# A nanobody against a bacterial four-helix bundle protein

The target was a bacterial four-helix bundle protein: MKINKLEDIEAWQRARKLVQEIYRITARDGFSKDFGLRDQIRRAAVSIMSSIAEGFGRRSNREFANFLNYSHGSTAEVQSHFYVALDQSYIEKKTFNSLYKQCDEISRMVLSLSKYLRKK

The starting binder was a nanobody: QVQLQESGGGLVQAGGSLRLSCAASGNDDDLDLMGWYRQAPGKEREFVAAIFSDGITTYADSVKGRFTISRDNAKNTVYLQMNSLKPEDTAVYYCASLITLYWGQGTQVTVSS

A model of the two together, with the target as the first chain:
Amino acid sequence: MKINKLEDIEAWQRARKLVQEIYRITARDGFSKDFGLRDQIRRAAVSIMSSIAEGFGRRSNREFANFLNYSHGSTAEVQSHFYVALDQSYIEKKTFNSLYKQCDEISRMVLSLSKYLRKK
Amino acid sequence: QVQLQESGGGLVQAGGSLRLSCAASGNDDDLDLMGWYRQAPGKEREFVAAIFSDGITTYADSVKGRFTISRDNAKNTVYLQMNSLKPEDTAVYYCASLITLYWGQGTQVTVSS
Repeated sequence: MKINKLEDIEAWQRARKLVQEIYRITARDGFSKDFGLRDQIRRAAVSIMSSIAEGFGRRSNREFANFLNYSHGSTAEVQSHFYVALDQSYIEKKTFNSLYKQCDEISRMVLSLSKYLRKK
Repeated sequence: QVQLQESGGGLVQAGGSLRLSCAASGNDDDLDLMGWYRQAPGKEREFVAAIFSDGITTYADSVKGRFTISRDNAKNTVYLQMNSLKPEDTAVYYCASLITLYWGQGTQVTVSS
């Protein structure tokens, strides 16, 4: 494994881009005025990044793998919030599908890395 | 450990095409996400394209519609078909295993105007 710094983790890079997009869409129109959902989804999205970062800062592969699983959980929470945003018409179906797919890709990446670390 | 071997680079005129190949070895967890980065002289390495083992792809905006990433899981080989090449595409292209971050040695692509 050639990961030497946090920024080398591709899942973290993609999570960073997802968080940027979530902050952008939650700052617009009616979504920005739904403080409860806005704050919930922003917090869950940031947790994807922070769980990866905290796991990377740990001294063992097992601890790192555990935090990657927490990041996966935060990704699923964000996807659940996207359904609420879709049902309230805060986002269009095309946007929902794109963001949902980005979450699936991040989830797959953190689980694949977690599995690699547990075999070590 | 992952070993990556790129091939297919070269000199091509603007508007032309090249196909890069990357032969990989490693376990399935390491190879689930494969991709290409490139580095032009004096610039930082930048993302080009990636592909999961089930064929799901991601592209940088600068290459969408011109480049196509594909893979052959039976051969553990990833391909980058580069069409409508521009001088701005000139770089060393690196194959990568992106779950655990392994790099190939790079292959030079030079697009003349």

The site ran along the target's helical face from Lys101 to Lys119 and took in its N-terminal stretch, from Met1 to Arg14. It offered a hydrophobic patch at Met109, Leu113 and Tyr116, bordered by charged residues. The nanobody approached with all three of its binding loops, CDR1 to CDR3. Numbering is sequential along each chain and follows no antibody scheme.

All structures and effects on binding were computed, not measured. Each design was made from the best so far, the incumbent, and compared with it.

1. Asp54Met + Leu101Ile was expected to hurt binding badly. In the incumbent, Asp54 of CDR2 formed a salt bridge with target Arg108, and Leu101 of CDR3 rested against target Asp8. The new design could not be placed reliably on the target. Methionine cannot pair with a positive charge, a plausible cause, although the isoleucine may also have mattered.

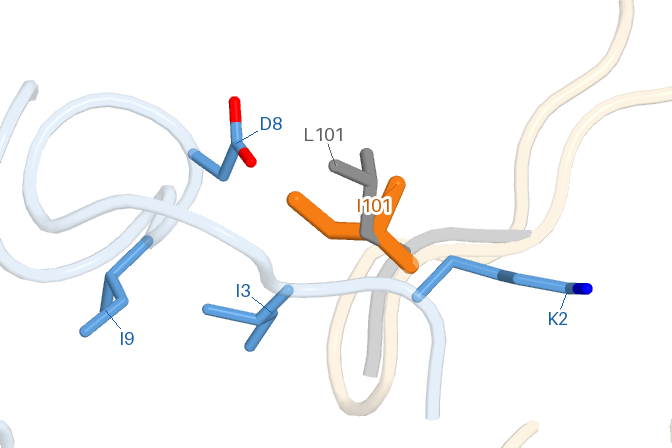
Leu101Ile, laid onto the earlier pose near target Lys2, Ile3, Asp8 and Ile9, with the old side chain gray, the new one orange and target residues blue. These views use one predicted model apiece and draw its polar contacts as dashes; the description keeps to bonds found in a majority of the models.

2. Phe52Leu + Tyr102Ile was also expected to hurt a great deal. Binder Phe52 had lain against target Glu105, Arg108 and Met109. Binder Tyr102 had covered target Met1 and Lys2, hydrogen bonding to the Met1 backbone. No dependable pose emerged, perhaps because flat rings covered these long side chains better than smaller, branched groups could.

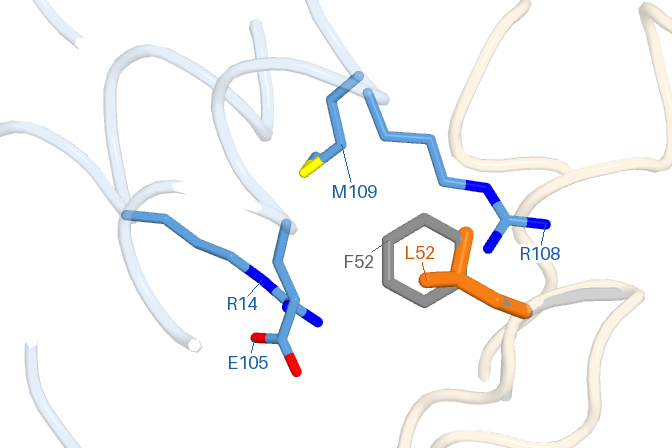
Phe52Leu, overlaid on the earlier pose beside target Arg14, Glu105, Arg108 and Met109.

3. With Asp29Tyr + Phe52Asp, the expected harm was again large, and the binding mode was uncertain. Asp29 in CDR1 had formed salt bridges with target Lys115 and Lys119, which a neutral tyrosine cannot do. The other change replaced the ring next to target Glu105 with an acid, possibly adding repulsion to the loss of packing.

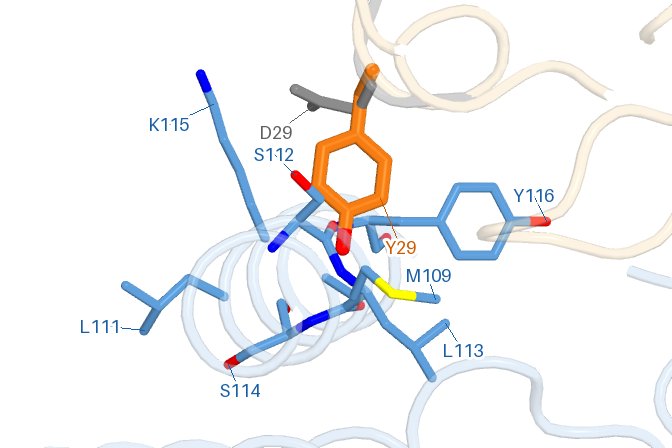
Asp29Tyr, overlaid on the earlier pose near target Ser112, Lys115 and Tyr116.

4. Asp30Tyr + Thr100His was expected to hurt. Both new side chains still met target Tyr116, but His100 lacked the threonine's packing on target Met1 and its backbone-to-backbone hydrogen bond with target Lys2. The salt bridges from binder Asp29 and Asp32 to target Lys115 and Arg108 also disappeared. New packing against target Ile3 and Arg14 apparently did not compensate.

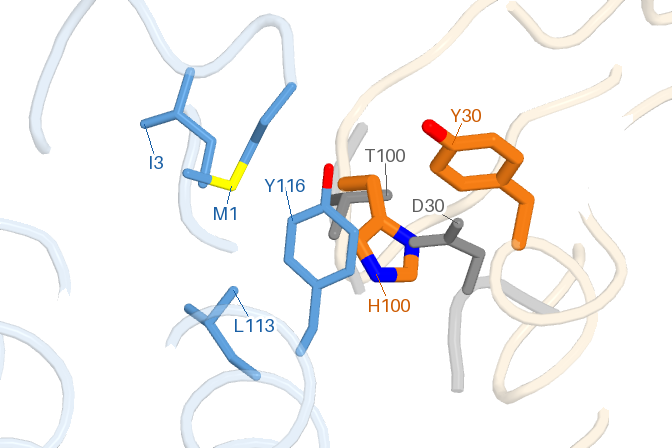
Asp30Tyr + Thr100His with target Met1, Ile3, Leu113 and Tyr116.

5. Leu33Phe + Leu101Ser was expected to help, and it became the incumbent. In CDR1, Phe33 kept the leucine's contact with target Met109 and also reached target Arg14. Ser101 traded packing on target Asp8 for a hydrogen bond to its backbone. Binder Phe47 and Thr58 gained packing on target Arg14 and Glu105, while a few contacts lapsed, including the salt bridge from binder Asp32 to target Arg108. The broader ring, the polar partner for Asp8, or both could explain the gain.

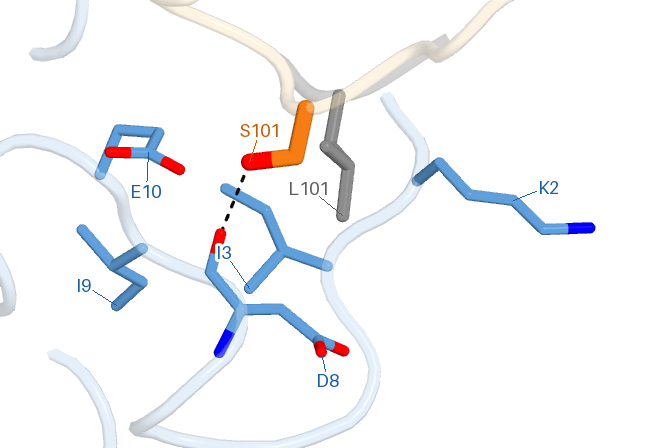
Leu101Ser with target Lys2, Ile3, Asp8, Ile9 and Glu10.

6. Phe33His + Ile99Gly was expected to hurt severely. Ile99 of CDR3 had sat on target Met109, Ser112 and Leu113, with binder Phe33 also touching Met109. Glycine removed one side chain and histidine made the other more polar. Together they probably left the hydrophobic patch poorly covered, though the modelled complex was too uncertain to confirm this.

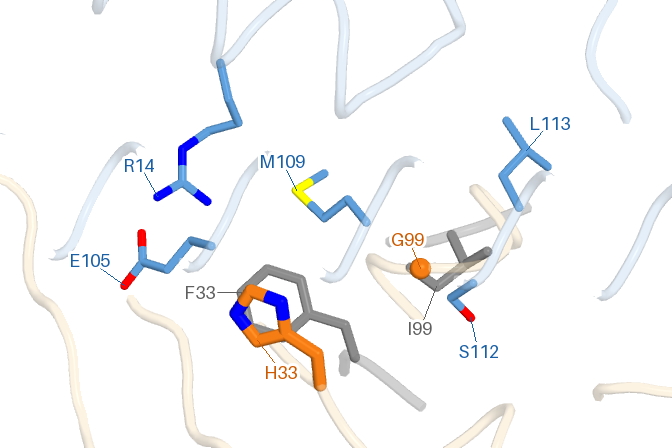
Phe33His + Ile99Gly with target Arg14, Met109, Ser112 and Leu113.

7. For Phe52Tyr + Ser101Trp, the prediction was a heavy loss, with no trustworthy pose. Binder Phe52 had packed against target Glu105 and Arg108, and binder Ser101 had bonded to the backbone of target Asp8. An added hydroxyl may have been hard to accommodate at the first site, while tryptophan gave up the small hydrogen-bonding group at the second.

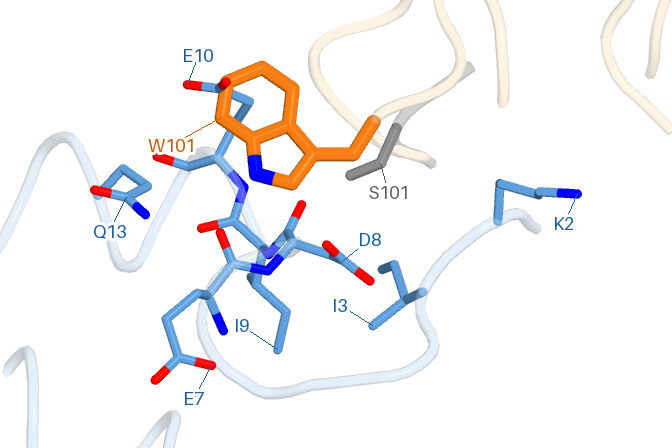
Ser101Trp, superimposed on the earlier pose near target Lys2, Ile3, Asp8 and Glu10.

8. Ile99Val + Tyr102Arg was expected to hurt. Valine, a carbon shorter, still touched target Ser112 and Leu113 but no longer reached Met109. Arg102 stayed against target Met1, losing the tyrosine's hydrogen bond and its contact with target Lys2. Binder Asp32 regained target Arg108 but let go of Ser112. Thinner CDR3 packing seemed a likely cause.

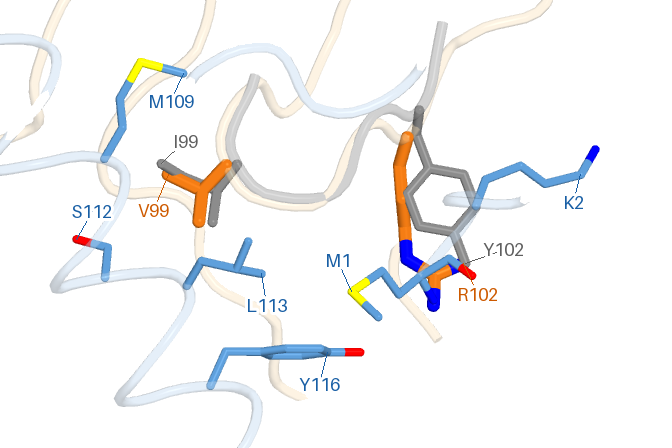
Ile99Val + Tyr102Arg with target Met1, Lys2, Met109, Ser112 and Leu113.

9. Next came Ser101Tyr + Tyr102Glu, also expected to hurt. In place of the serine's bond to the target backbone, Tyr101 hydrogen bonded to target Asp8 and lay against Lys2, Ile3 and Asp8. Glu102 kept the bond to target Met1 and the contact with Lys2, but stopped packing on Met1. With so much retained or gained, the contacts did not readily explain the result.

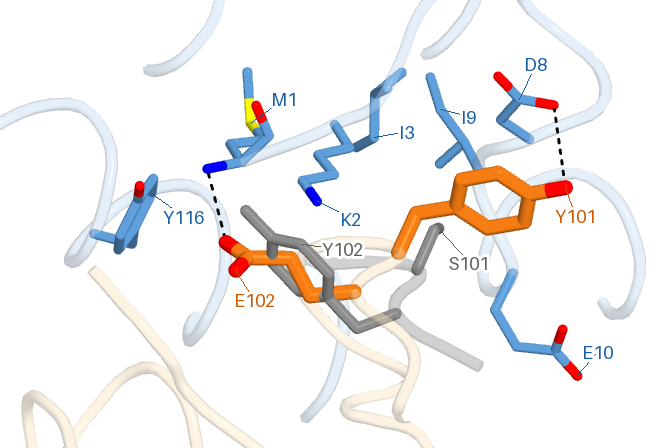
Ser101Tyr + Tyr102Glu with target Met1, Lys2, Ile3 and Asp8.

10. Leu98Asp + Thr100Met was expected to hurt sharply, and its placement was unreliable. Binder Leu98 had leaned on target Glu10, so an aspartate there may have brought like charges together. Binder Thr100 had touched target Met1 and Tyr116 while pairing backbones with Lys2, an arrangement that a longer side chain might have disturbed.

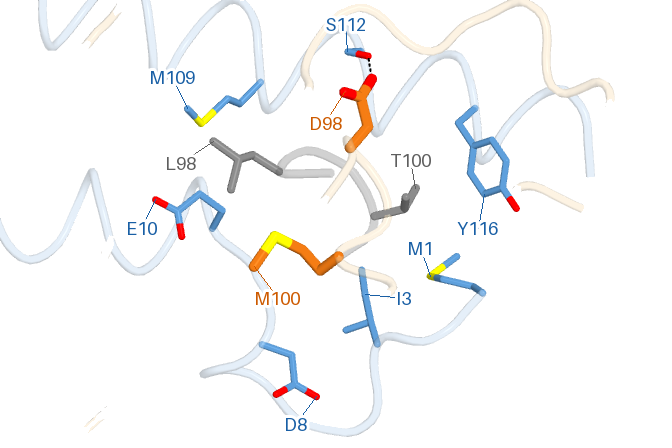
Leu98Asp + Thr100Met with target Met1, Asp8, Glu10 and Tyr116.

11. Under Asp29Tyr + Tyr102Arg, binding was expected to suffer. Binder Asp29 only grazed target Tyr116 in this incumbent, and its replacement packed against target Lys119. Arg102 held on to target Lys2 but lost Met1, and binder Phe47 left target Arg14. As in design 8, arginine reproduced only part of what Tyr102 had done, which may have contributed.

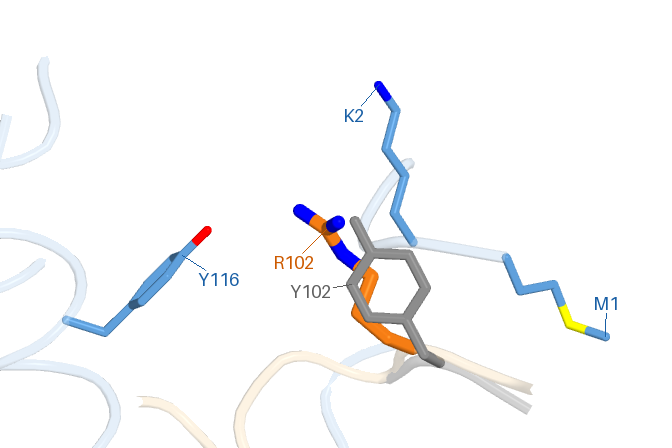
Tyr102Arg with target Met1, Lys2 and Tyr116.

12. Asp54Leu + Tyr102Gln was expected to hurt greatly, and no convincing complex was found. The changes removed the acid that paired with target Arg108 and the ring that covered target Met1 and Lys2. The echo of design 1 suggested that the salt bridge mattered, although Asp54 was not changed alone in either.

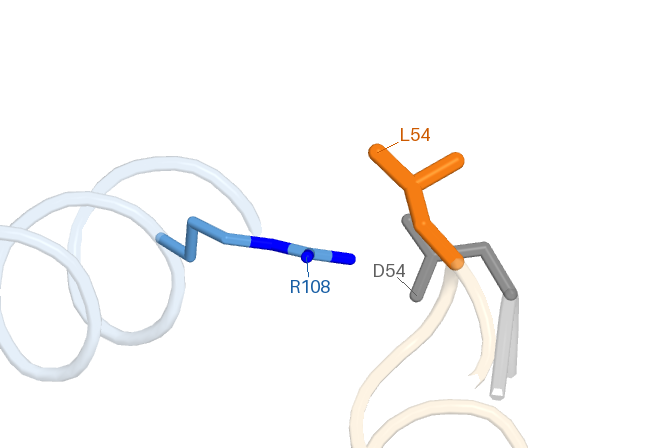
Asp54Leu, laid onto the earlier pose beside target Arg108.

13. The pair Asp28Tyr + Asp32Ser was expected to hurt. Binder Asp28 had made a backbone hydrogen bond with target Tyr116, whereas Tyr28 found no lasting contact. Binder Asp32 had hydrogen bonded to target Ser112, which the shorter serine scarcely reached. Binder Asp30 also came off Tyr116, suggesting that CDR1 had loosened from the helix.

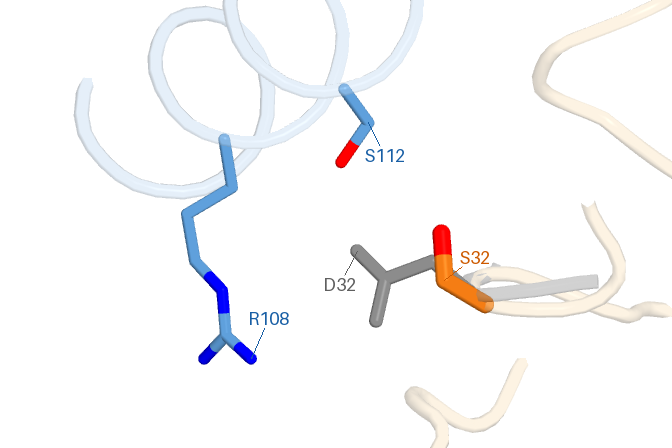
Asp32Ser with target Arg108 and Ser112.

14. Asp28Ser + Phe33Ile was likewise expected to hurt. Ser28 lost the backbone hydrogen bond with target Tyr116, and Ile33 kept target Met109 but fell short of Arg14. A new contact between binder Ser101 and target Lys2 did not rescue it. An altered loop shape or the missing ring could have been responsible.

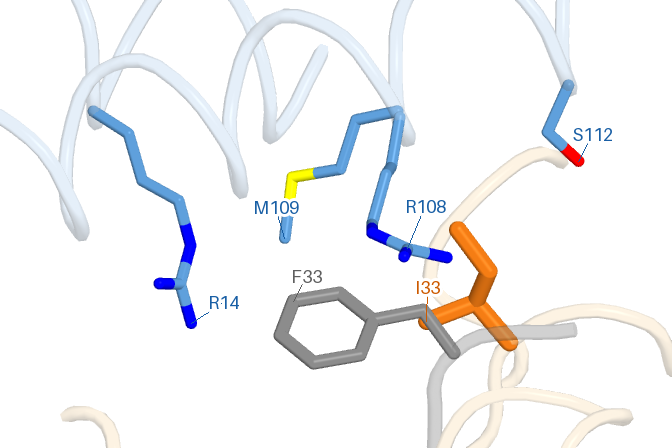
Phe33Ile with target Arg14, Arg108, Met109 and Ser112.

15. From Phe52Thr + Ser101Glu, serious harm was expected, and the pose was left unresolved. Threonine offered far less surface than the ring that had spanned target Glu105 and Arg108. Glutamate brought a negative charge where serine had bonded to the backbone of target Asp8, with target Glu10 nearby, so repulsion was another possibility.

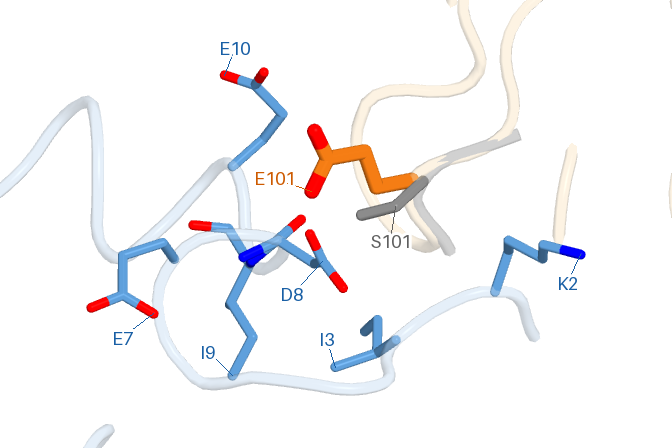
Ser101Glu, superimposed on the earlier pose near target Glu7, Asp8 and Glu10.

16. Asp30Tyr + Leu98Ser was expected to hurt badly and gave no reliable binding mode. Binder Asp30 had touched target Tyr116, and binder Leu98 had touched target Glu10. Since Tyr30 had been compatible with a defined pose in design 4, suspicion fell more on losing the leucine, whose hydrophobic bulk may have supported CDR3.

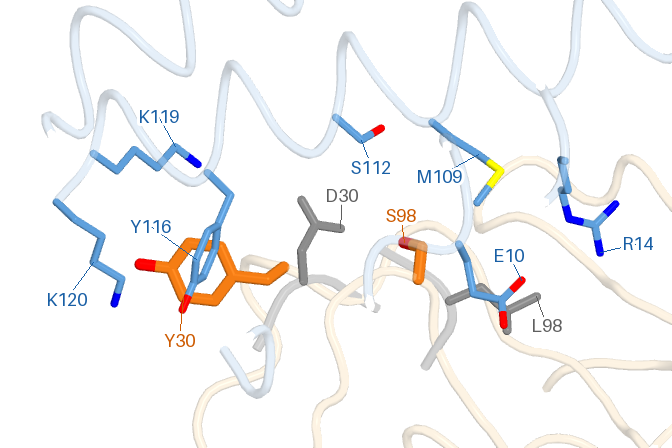
Asp30Tyr + Leu98Ser, overlaid on the earlier pose with target Glu10, Arg14, Tyr116 and Lys119.

17. Asp30Glu + Ile56Asp was expected to help, and it took over as the incumbent. Ile56 in CDR2 had only brushed target Lys101 and Arg108. Asp56 formed a salt bridge with that arginine, joining binder Asp54, despite lying near the like charge of target Asp104. Glu30 stayed on target Tyr116, now accompanied by binder Asn27, while binder Phe33 and Phe47 left target Arg14. The new charge pair was an attractive explanation, but the two changes were not separated.

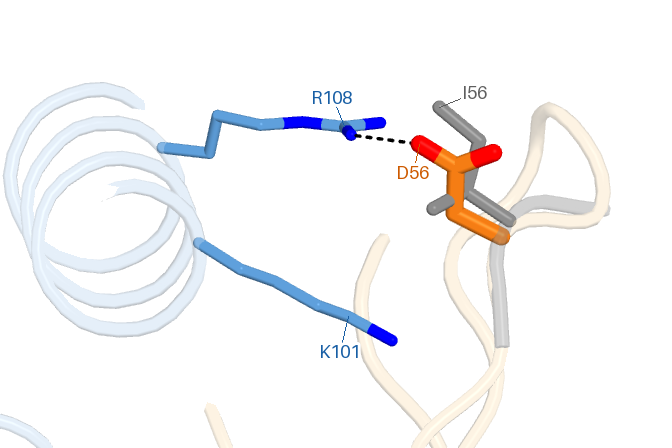
Ile56Asp with target Lys101 and Arg108.

18. Asp29Pro + Phe52Tyr was expected to hurt a great deal. Pro29 packed along target Ser112, Lys115, Tyr116 and Lys119, but gave up the salt bridge that the incumbent's Asp29 made with Lys119. Tyr52 stayed on target Arg108 and hydrogen bonded to its backbone and to Ser112, yet left Glu105. Binder Asn27 also lost target Tyr116. These losses may have outweighed the gains, though the contacts did not account for so large a drop.

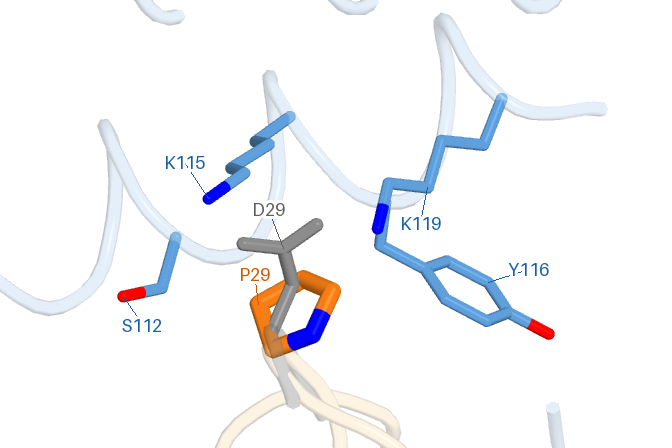
Asp29Pro with target Ser112, Lys115, Tyr116 and Lys119.

The best overall was design 17, which carried Asp30Glu + Leu33Phe + Ile56Asp + Leu101Ser. Its interface was modelled with confidence, and it was predicted to bind far better than the starting nanobody.

Its sequence was: QVQLQESGGGLVQAGGSLRLSCAASGNDDELDFMGWYRQAPGKEREFVAAIFSDGDTTYADSVKGRFTISRDNAKNTVYLQMNSLKPEDTAVYYCASLITSYWGQGTQVTVSS

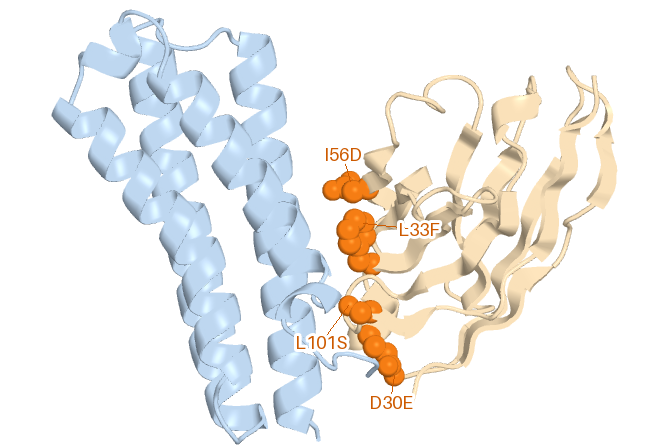
The whole final complex, with the target pale blue, the binder pale orange and the side chains that differ from the start as orange spheres.

Because changes always came in pairs, lessons about single positions remain inferences. At the centre, the predictions favored substantial hydrophobic side chains: binder Ile99 on target Met109 and Leu113, and binder Phe33 on Met109. In CDR2 they favored Phe52 against target Glu105 and Arg108, with acids at binder positions 54 and 56 pairing with that arginine. In CDR1 they favored an acidic stretch, with Asp29 at target Lys119, Glu30 on target Tyr116 and Asp32 bonded to target Ser112. Toward the target's N-terminus they favored small polar residues at binder positions 100 and 101, bonded to the target backbone, followed by the ring of Tyr102.

The predictions argued against replacing binder Phe52, even with tyrosine, making Asp54 hydrophobic, shrinking Ile99 or making Leu98 polar. Designs that replaced binder Asp28, Asp29, Thr100 or Tyr102, or placed acids beside target Asp8 and Glu10, also fell behind.